Designing a nanobody against a Lysobacter LprI domain protein

The target is the lysozyme inhibitor LprI N-terminal domain-containing protein from Lysobacter.

Target sequence: MKPELPFLGTALLCLGLAACSQAESRNATTAADNVVGILQCDDYLAKVNTCIHERVPADRRAALAAEAHQMFATWKEAAADPEHRATLPQACGITLEVAKEDLARYGCTF

Starting nanobody, numbered sequentially along the chain: QVQLQESGGGLVQAGGSLRLSCAASGNISSIYATGWYRQAPGKERELVAGINNDGRTGYADSVKGRFTISRDNAKNTVYLQMNSLKPEDTAVYYCAVSKTPAFFFYTSDSYWGQGTQVTVSS

Here is the predicted structure of the unmutated complex.
Amino acid sequence: MKPELPFLGTALLCLGLAACSQAESRNATTAADNVVGILQCDDYLAKVNTCIHERVPADRRAALAAEAHQMFATWKEAAADPEHRATLPQACGITLEVAKEDLARYGCTF
Amino acid sequence: QVQLQESGGGLVQAGGSLRLSCAASGNISSIYATGWYRQAPGKERELVAGINNDGRTGYADSVKGRFTISRDNAKNTVYLQMNSLKPEDTAVYYCAVSKTPAFFFYTSDSYWGQGTQVTVSS
């Protein structure tokens, strides 16, 4: 199941008269909701999503995207707890190393 | 509602080997991942190795090539084979399971064992 959503990242807007506030709404919306806030976790998500989009054949994309989305959701929840947040840099780094091995067959290099 | 029993720790000379076991019981049908963690005195707890329900494994750089995680589903037991042990591997080792779909980390709904001491003498 894919997240939608340019729709979420757009923060839409106030289009009528307040065109200038449209840009401000987008910035405020995208900063908090679509990142984990841990460097290694966000690095994993960026690299894996780029690989999926650029190199993975269409028939495999949905499953890999769903896995990446599960990682995002779980890591976002864990980052809200200081004790669990402390383990995320290492855990996300190890997860990226596993993904490098898994995705090498598609020509992705990180 | 998940109980974990670690075993296999002890004192060993540098270069030696130990095999840790983590036996799970109770409501285990929803376990997605099992990890081994360690904590040395004065240091933060760190992930050592993890295994997901799909069989993929991951390792910290400091143990890669020396440690192997594996699972025996018939016994609901996860093992950590530790070879070529070094004094810096000395720590209390904990297993933990996660019921949340996640790879190699724990969450607020994770369950932990009591820990087993590993001491590597030089």

All structures and binding effects described here are computed predictions, not measurements.

1. Binder P101 makes a backbone hydrogen bond to target T74, and F104 rests on target I94 and V98. Would P to R at position 101 with F to L at position 104 be a gain or a loss for binding? A predicted loss. The binder shifts, R101 forms a salt bridge with target E67, and L104 meets target T74. Either mutation could be responsible.

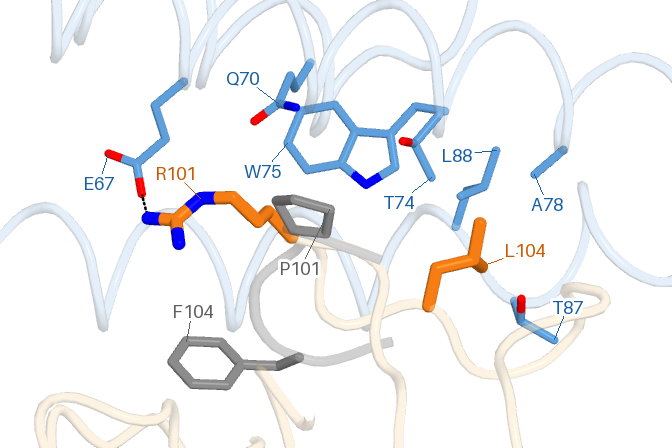
P to R at position 101 and F to L at position 104 near target E67 and T74, with the old binder overlaid on the new pose, old side chains gray, new ones orange and target residues blue. Here and below, any dashes link polar atoms that lie close in one sampled model; the text goes by what most predictions agree on, which may be fewer bonds.

2. Binder R56 forms salt bridges with target E67 and D102, while A102 touches target T74. Is binding enhanced by R to D at position 56 with A to G at position 102? Yes, enhanced in the prediction, and this becomes the parent sequence. D56 lies against target V98, E101 and D102 despite the unfavorable charge, and G102 makes little contact. The binder repositions, perhaps helped by glycine's flexibility.

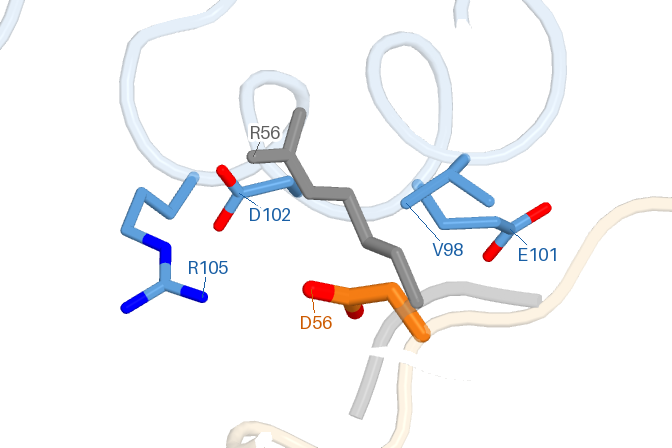
R to D at position 56 near target E101 and D102, with the old binder overlaid.

3. Binder Y59 grazes target I94 and E97, and F103 now covers target I94, T95 and V98. What follows for target engagement from Y to P at position 59 with F to W at position 103? Probably much weaker engagement. Both positions keep their partners, so contacts do not explain it. Proline may distort its strand, or tryptophan may fit poorly.

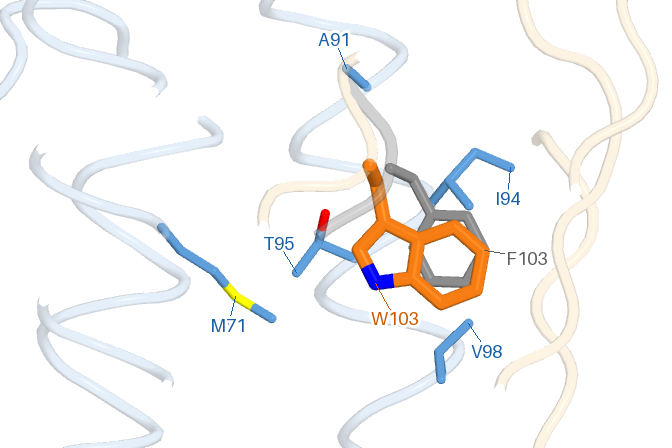
F to W at position 103 near target I94, T95 and V98.

4. Binder Y59 only brushes target I94 and E97. Does Y to L at position 59 strengthen the binder's hold? Yes, predicted binding strengthens, and L59 joins the parent sequence. Leucine touches just as lightly, but binder G102 gains backbone hydrogen bonds to target W75 and T95, suggesting an indirect benefit.

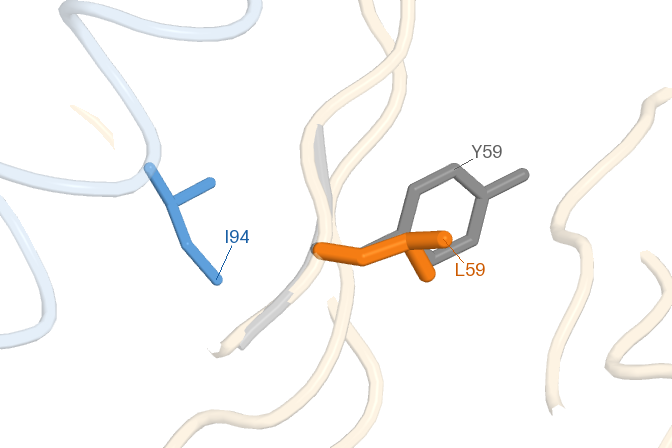
Y to L at position 59 near target I94.

5. Binder D56 adjoins target E101 and D102, and F104 now sits among target T74, A78, H84 and L88. Which way does affinity move with D to R at position 56 and F to D at position 104? Neither; it is likely unchanged, and the parent sequence stays. R56 forms a salt bridge with target D102, while D104 trades some packing for a hydrogen bond to target H84. The effects may be small or may cancel.

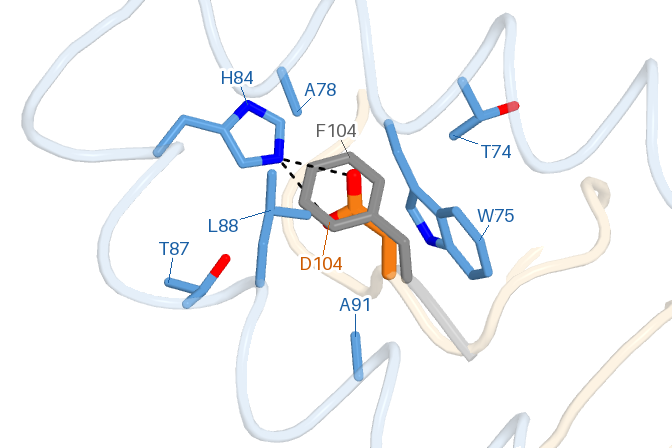
F to D at position 104 near target T74, H84 and L88.

6. Binder T57 has a backbone hydrogen bond to target E101, and G58 skims target I94, E97 and V98. What is the binding outcome of T to S at position 57 with G to P at position 58? A large predicted reduction. S57 has no stable contact, and P58 presses on target I94 and V98. Proline may disturb the backbone's close approach, though neither mutation is isolated.

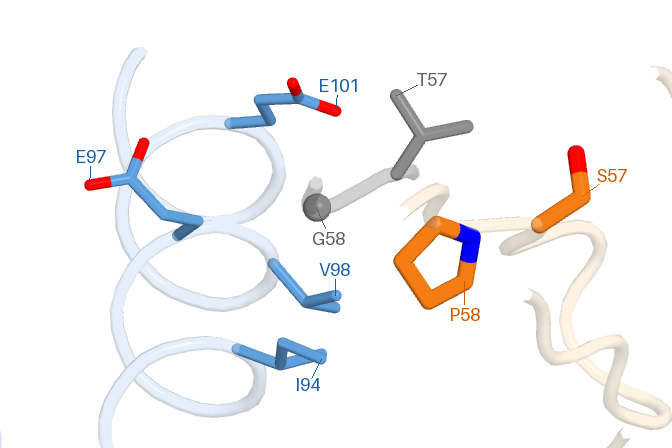
T to S at position 57 and G to P at position 58 near target I94, V98 and E101.

7. Binder F103 lies across target I94, T95 and V98. Would F to W at position 103 alone be a gain or a loss? A predicted loss. W103 exchanges target I94 for M71, and binder G102 loses its backbone hydrogen bonds. The larger ring probably unseats the loop.

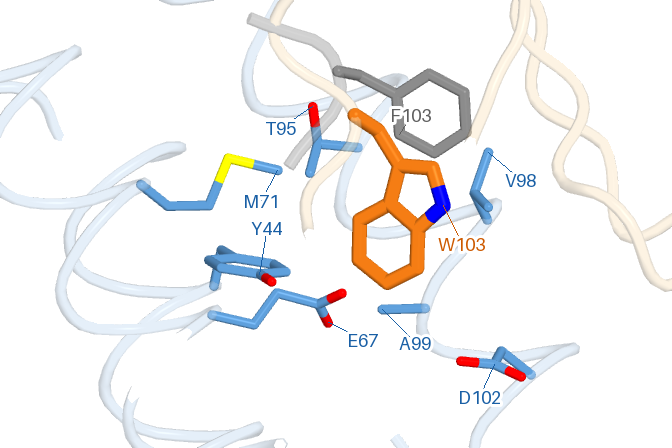
F to W at position 103 near target M71, T95 and V98, with the old binder overlaid.

8. Binder D54 sits near target D102, another negative charge. Is binding enhanced by D to N at position 54? No, it is essentially unaltered in the model, and the parent sequence stays. N54 scarcely reaches target D102, so the repulsion removed is probably minor.

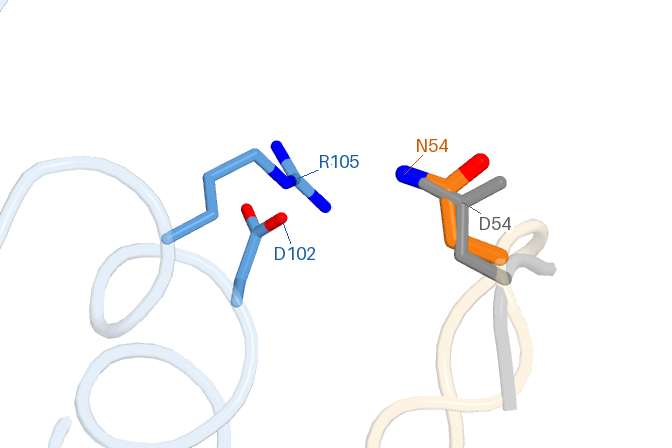
D to N at position 54 near target D102 and R105.

9. Binder D54 neighbors target D102, and F104 contacts target T74, A78, H84 and L88. How does engagement respond to D to E at position 54 with F to Y at position 104? It probably weakens. E54 grazes target D102 and R105, and Y104 keeps the old ring's partners. The contacts offer no clear cause.

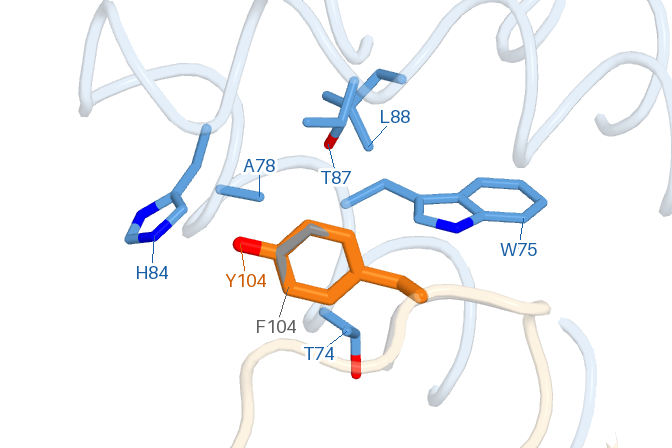
F to Y at position 104 near target T74, A78, H84 and L88.

10. Binder F103 covers target I94, T95 and V98, while T107 brushes target T74. Does F to Q at position 103 with T to E at position 107 strengthen the hold? No, predicted binding gets weaker. Q103 moves to target M71, E107 finds no lasting partner, and binder P101 leaves target Q70 and M71. Lost hydrophobic packing is a plausible cause, though E107 may contribute.

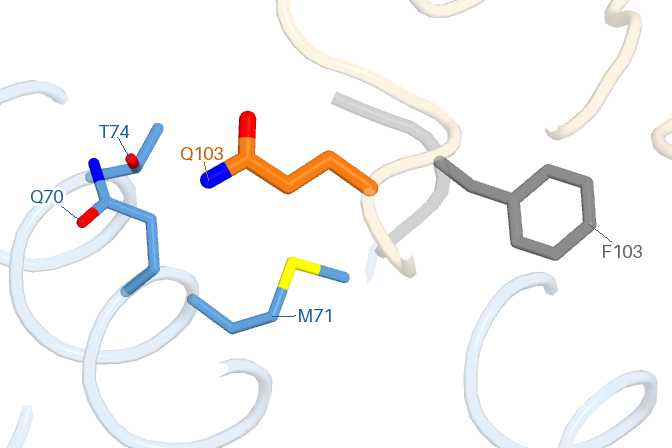
F to Q at position 103 near target Q70, M71 and T74, with the old binder overlaid.

11. Binder P101 rests on target E67, Q70 and M71, and F103 on target I94, T95 and V98. Which way does affinity shift with P to V at position 101 and F to L at position 103? Downward; it likely drops. V101 keeps proline's partners, but L103 misses target V98 and binder G102 loses its hydrogen bonds. Leucine may be too small, or the loop may need proline's rigidity.

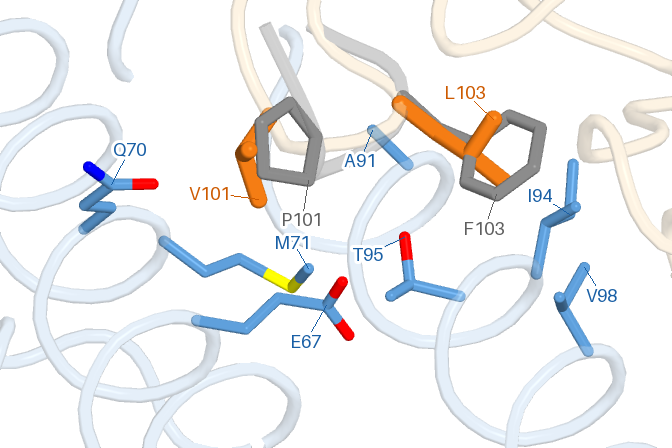
P to V at position 101 and F to L at position 103 near target Q70, M71, I94 and V98.

12. Binder D56 touches target E101 and D102, and T100 touches target Q70. What is the binding outcome of D to R at position 56 with T to I at position 100? A predicted reduction. R56 meets target D102 without a salt bridge, and I100 adds contact with target T74. Arginine's charge seems to go unused here, but the two effects cannot be separated.

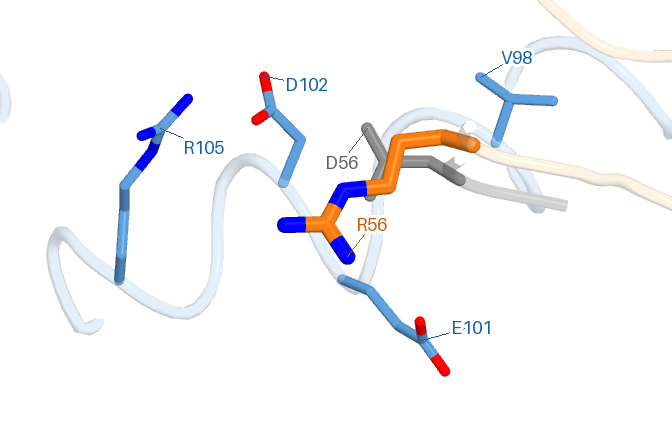
D to R at position 56 near target E101, D102 and R105.

13. Binder G58 lightly contacts target I94, E97 and V98. Would G to V at position 58 be a gain or a loss? A large predicted loss. V58 presses on target I94, and binder N52 comes away from target V98. As with proline in design 6, added bulk probably props the surfaces apart.

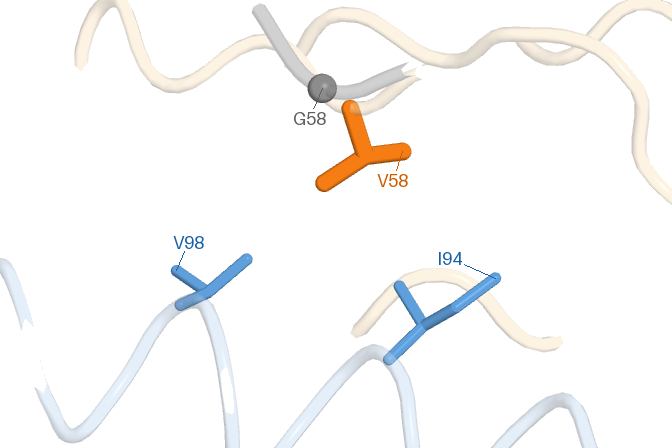
G to V at position 58 near target I94 and V98, with the old binder overlaid.

14. Binder D54 faces target D102, and F104 lies among target T74, A78, H84 and L88. Is binding enhanced by D to R at position 54 with F to D at position 104? Yes, enhanced in the prediction, and both enter the parent sequence. R54 forms salt bridges with target E67 and D102, binder D56 pairs with target R105, and D104 hydrogen-bonds to target H84. Better charge matching probably helps, though neither mutation can claim the credit alone.

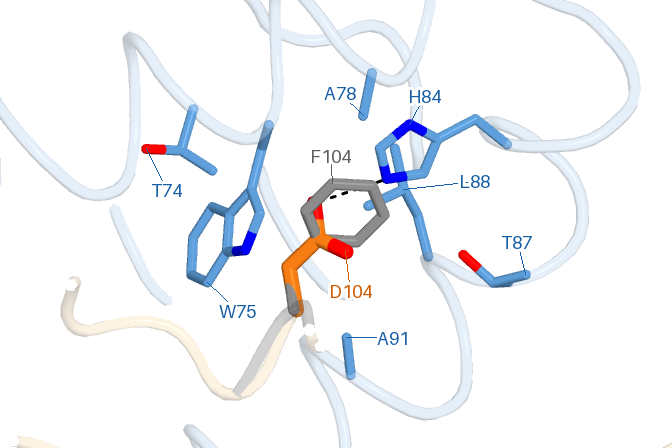
F to D at position 104 near target T74, A78 and H84.

15. Binder D104 touches target T74 and hydrogen-bonds to target H84. What does D to G at position 104 mean for engagement? Probably much weaker engagement. G104 gives up both partners and only skims target A91. This site seems to need a side chain that reaches them, as phenylalanine and aspartate do.

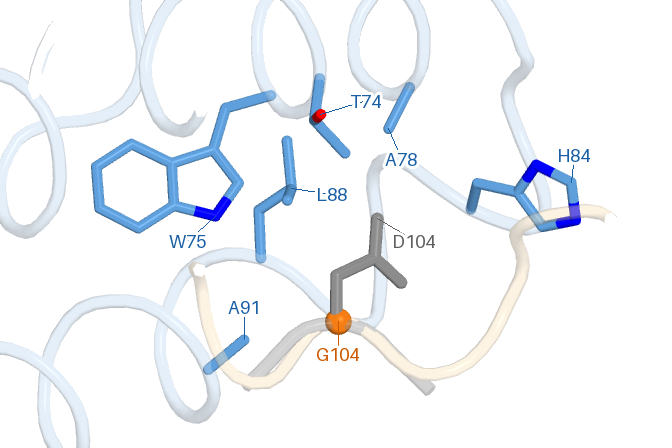
D to G at position 104 near target T74, H84 and A91.

16. Binder F103 covers target I94, T95 and V98, and D104 engages target T74 and H84. Does F to V at position 103 with D to H at position 104 strengthen the hold? No, modelled binding gets far weaker. V103 retains only target T95, adding a backbone hydrogen bond to it, while H104 moves to target W75, L88 and A91. Binder G102 loses its hydrogen bonds, suggesting that the pair disrupts the loop's fit.

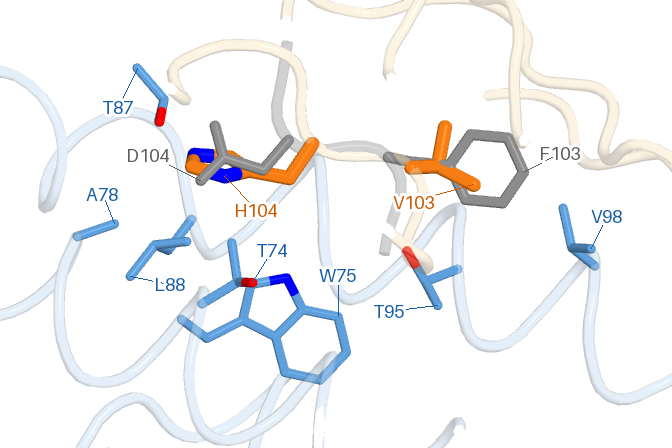
F to V at position 103 and D to H at position 104 near target W75, L88 and T95.

17. Binder L59 grazes target I94 and E97, and F103 rests on target I94, T95 and V98. Where does affinity go with L to E at position 59 and F to I at position 103? Downward; it likely drops sharply. E59 stays peripheral, I103 misses target I94, and binder G102 again loses its hydrogen bonds. Losing the ring and placing an acid near target E97 could both hurt.

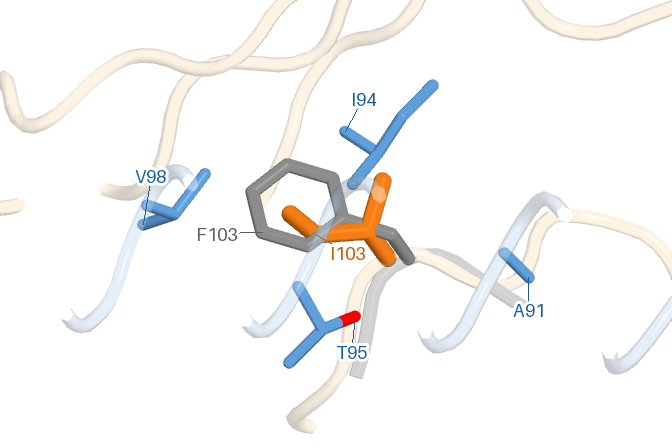
F to I at position 103 near target I94, T95 and V98.

18. Binder Y106 leans on target H84 and T87. What is the binding outcome of Y to F at position 106? No meaningful shift is predicted, and the parent sequence stays. F106 keeps both contacts, so the hydroxyl appears dispensable.

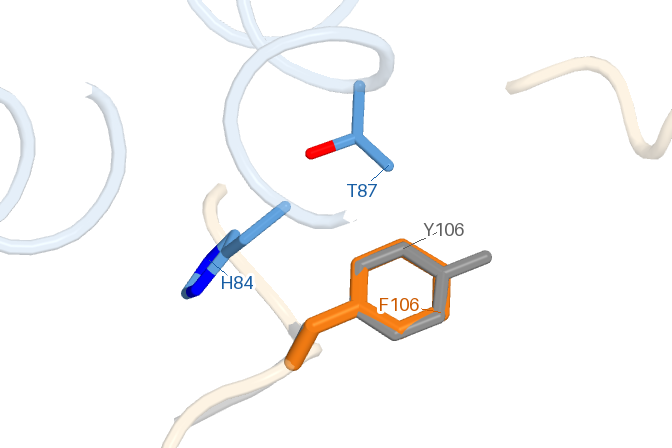
Y to F at position 106 near target H84 and T87.

Design 14 is the best overall, with a confidently modelled interface and far better predicted binding than the start. It carries D to R at position 54, R to D at position 56, Y to L at position 59, A to G at position 102 and F to D at position 104.

Final sequence: QVQLQESGGGLVQAGGSLRLSCAASGNISSIYATGWYRQAPGKERELVAGINNRGDTGLADSVKGRFTISRDNAKNTVYLQMNSLKPEDTAVYYCAVSKTPGFDFYTSDSYWGQGTQVTVSS

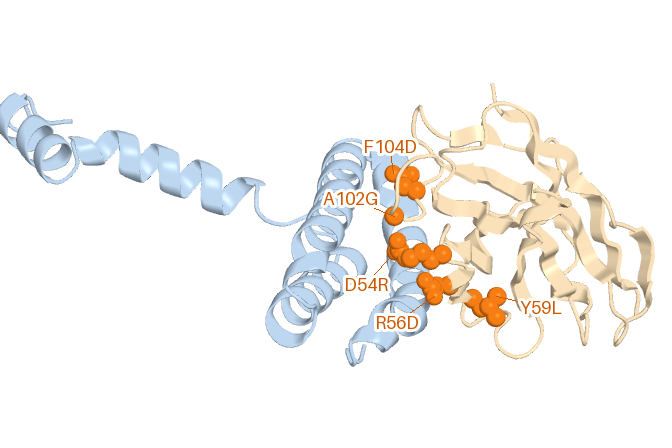
The final complex, with the target pale blue, the binder pale orange and side chains that differ from the start as orange spheres.

In the binder's CDR3, the predictions favor phenylalanine at position 103, lying across target I94, T95 and V98. Every design replacing it fares worse, although only tryptophan is tested alone. Beside it, the favored loop has P101 against target E67, Q70 and M71, and G102 making backbone hydrogen bonds to target W75 and T95. Position 104 suits aspartate or phenylalanine reaching target T74 and H84, and position 106 accepts tyrosine or phenylalanine.

In CDR2, the favored combination pairs R54 with target E67 and D102, and D56 with target R105. It keeps T57 hydrogen-bonded to target E101, with glycine at position 58 and leucine at position 59. Framework L47 and K64, never varied, add contacts with target Q90, I94 and E97. The predictions argue most clearly against adding bulk at binder position 58, replacing the ring at position 103 and removing the side chain at position 104.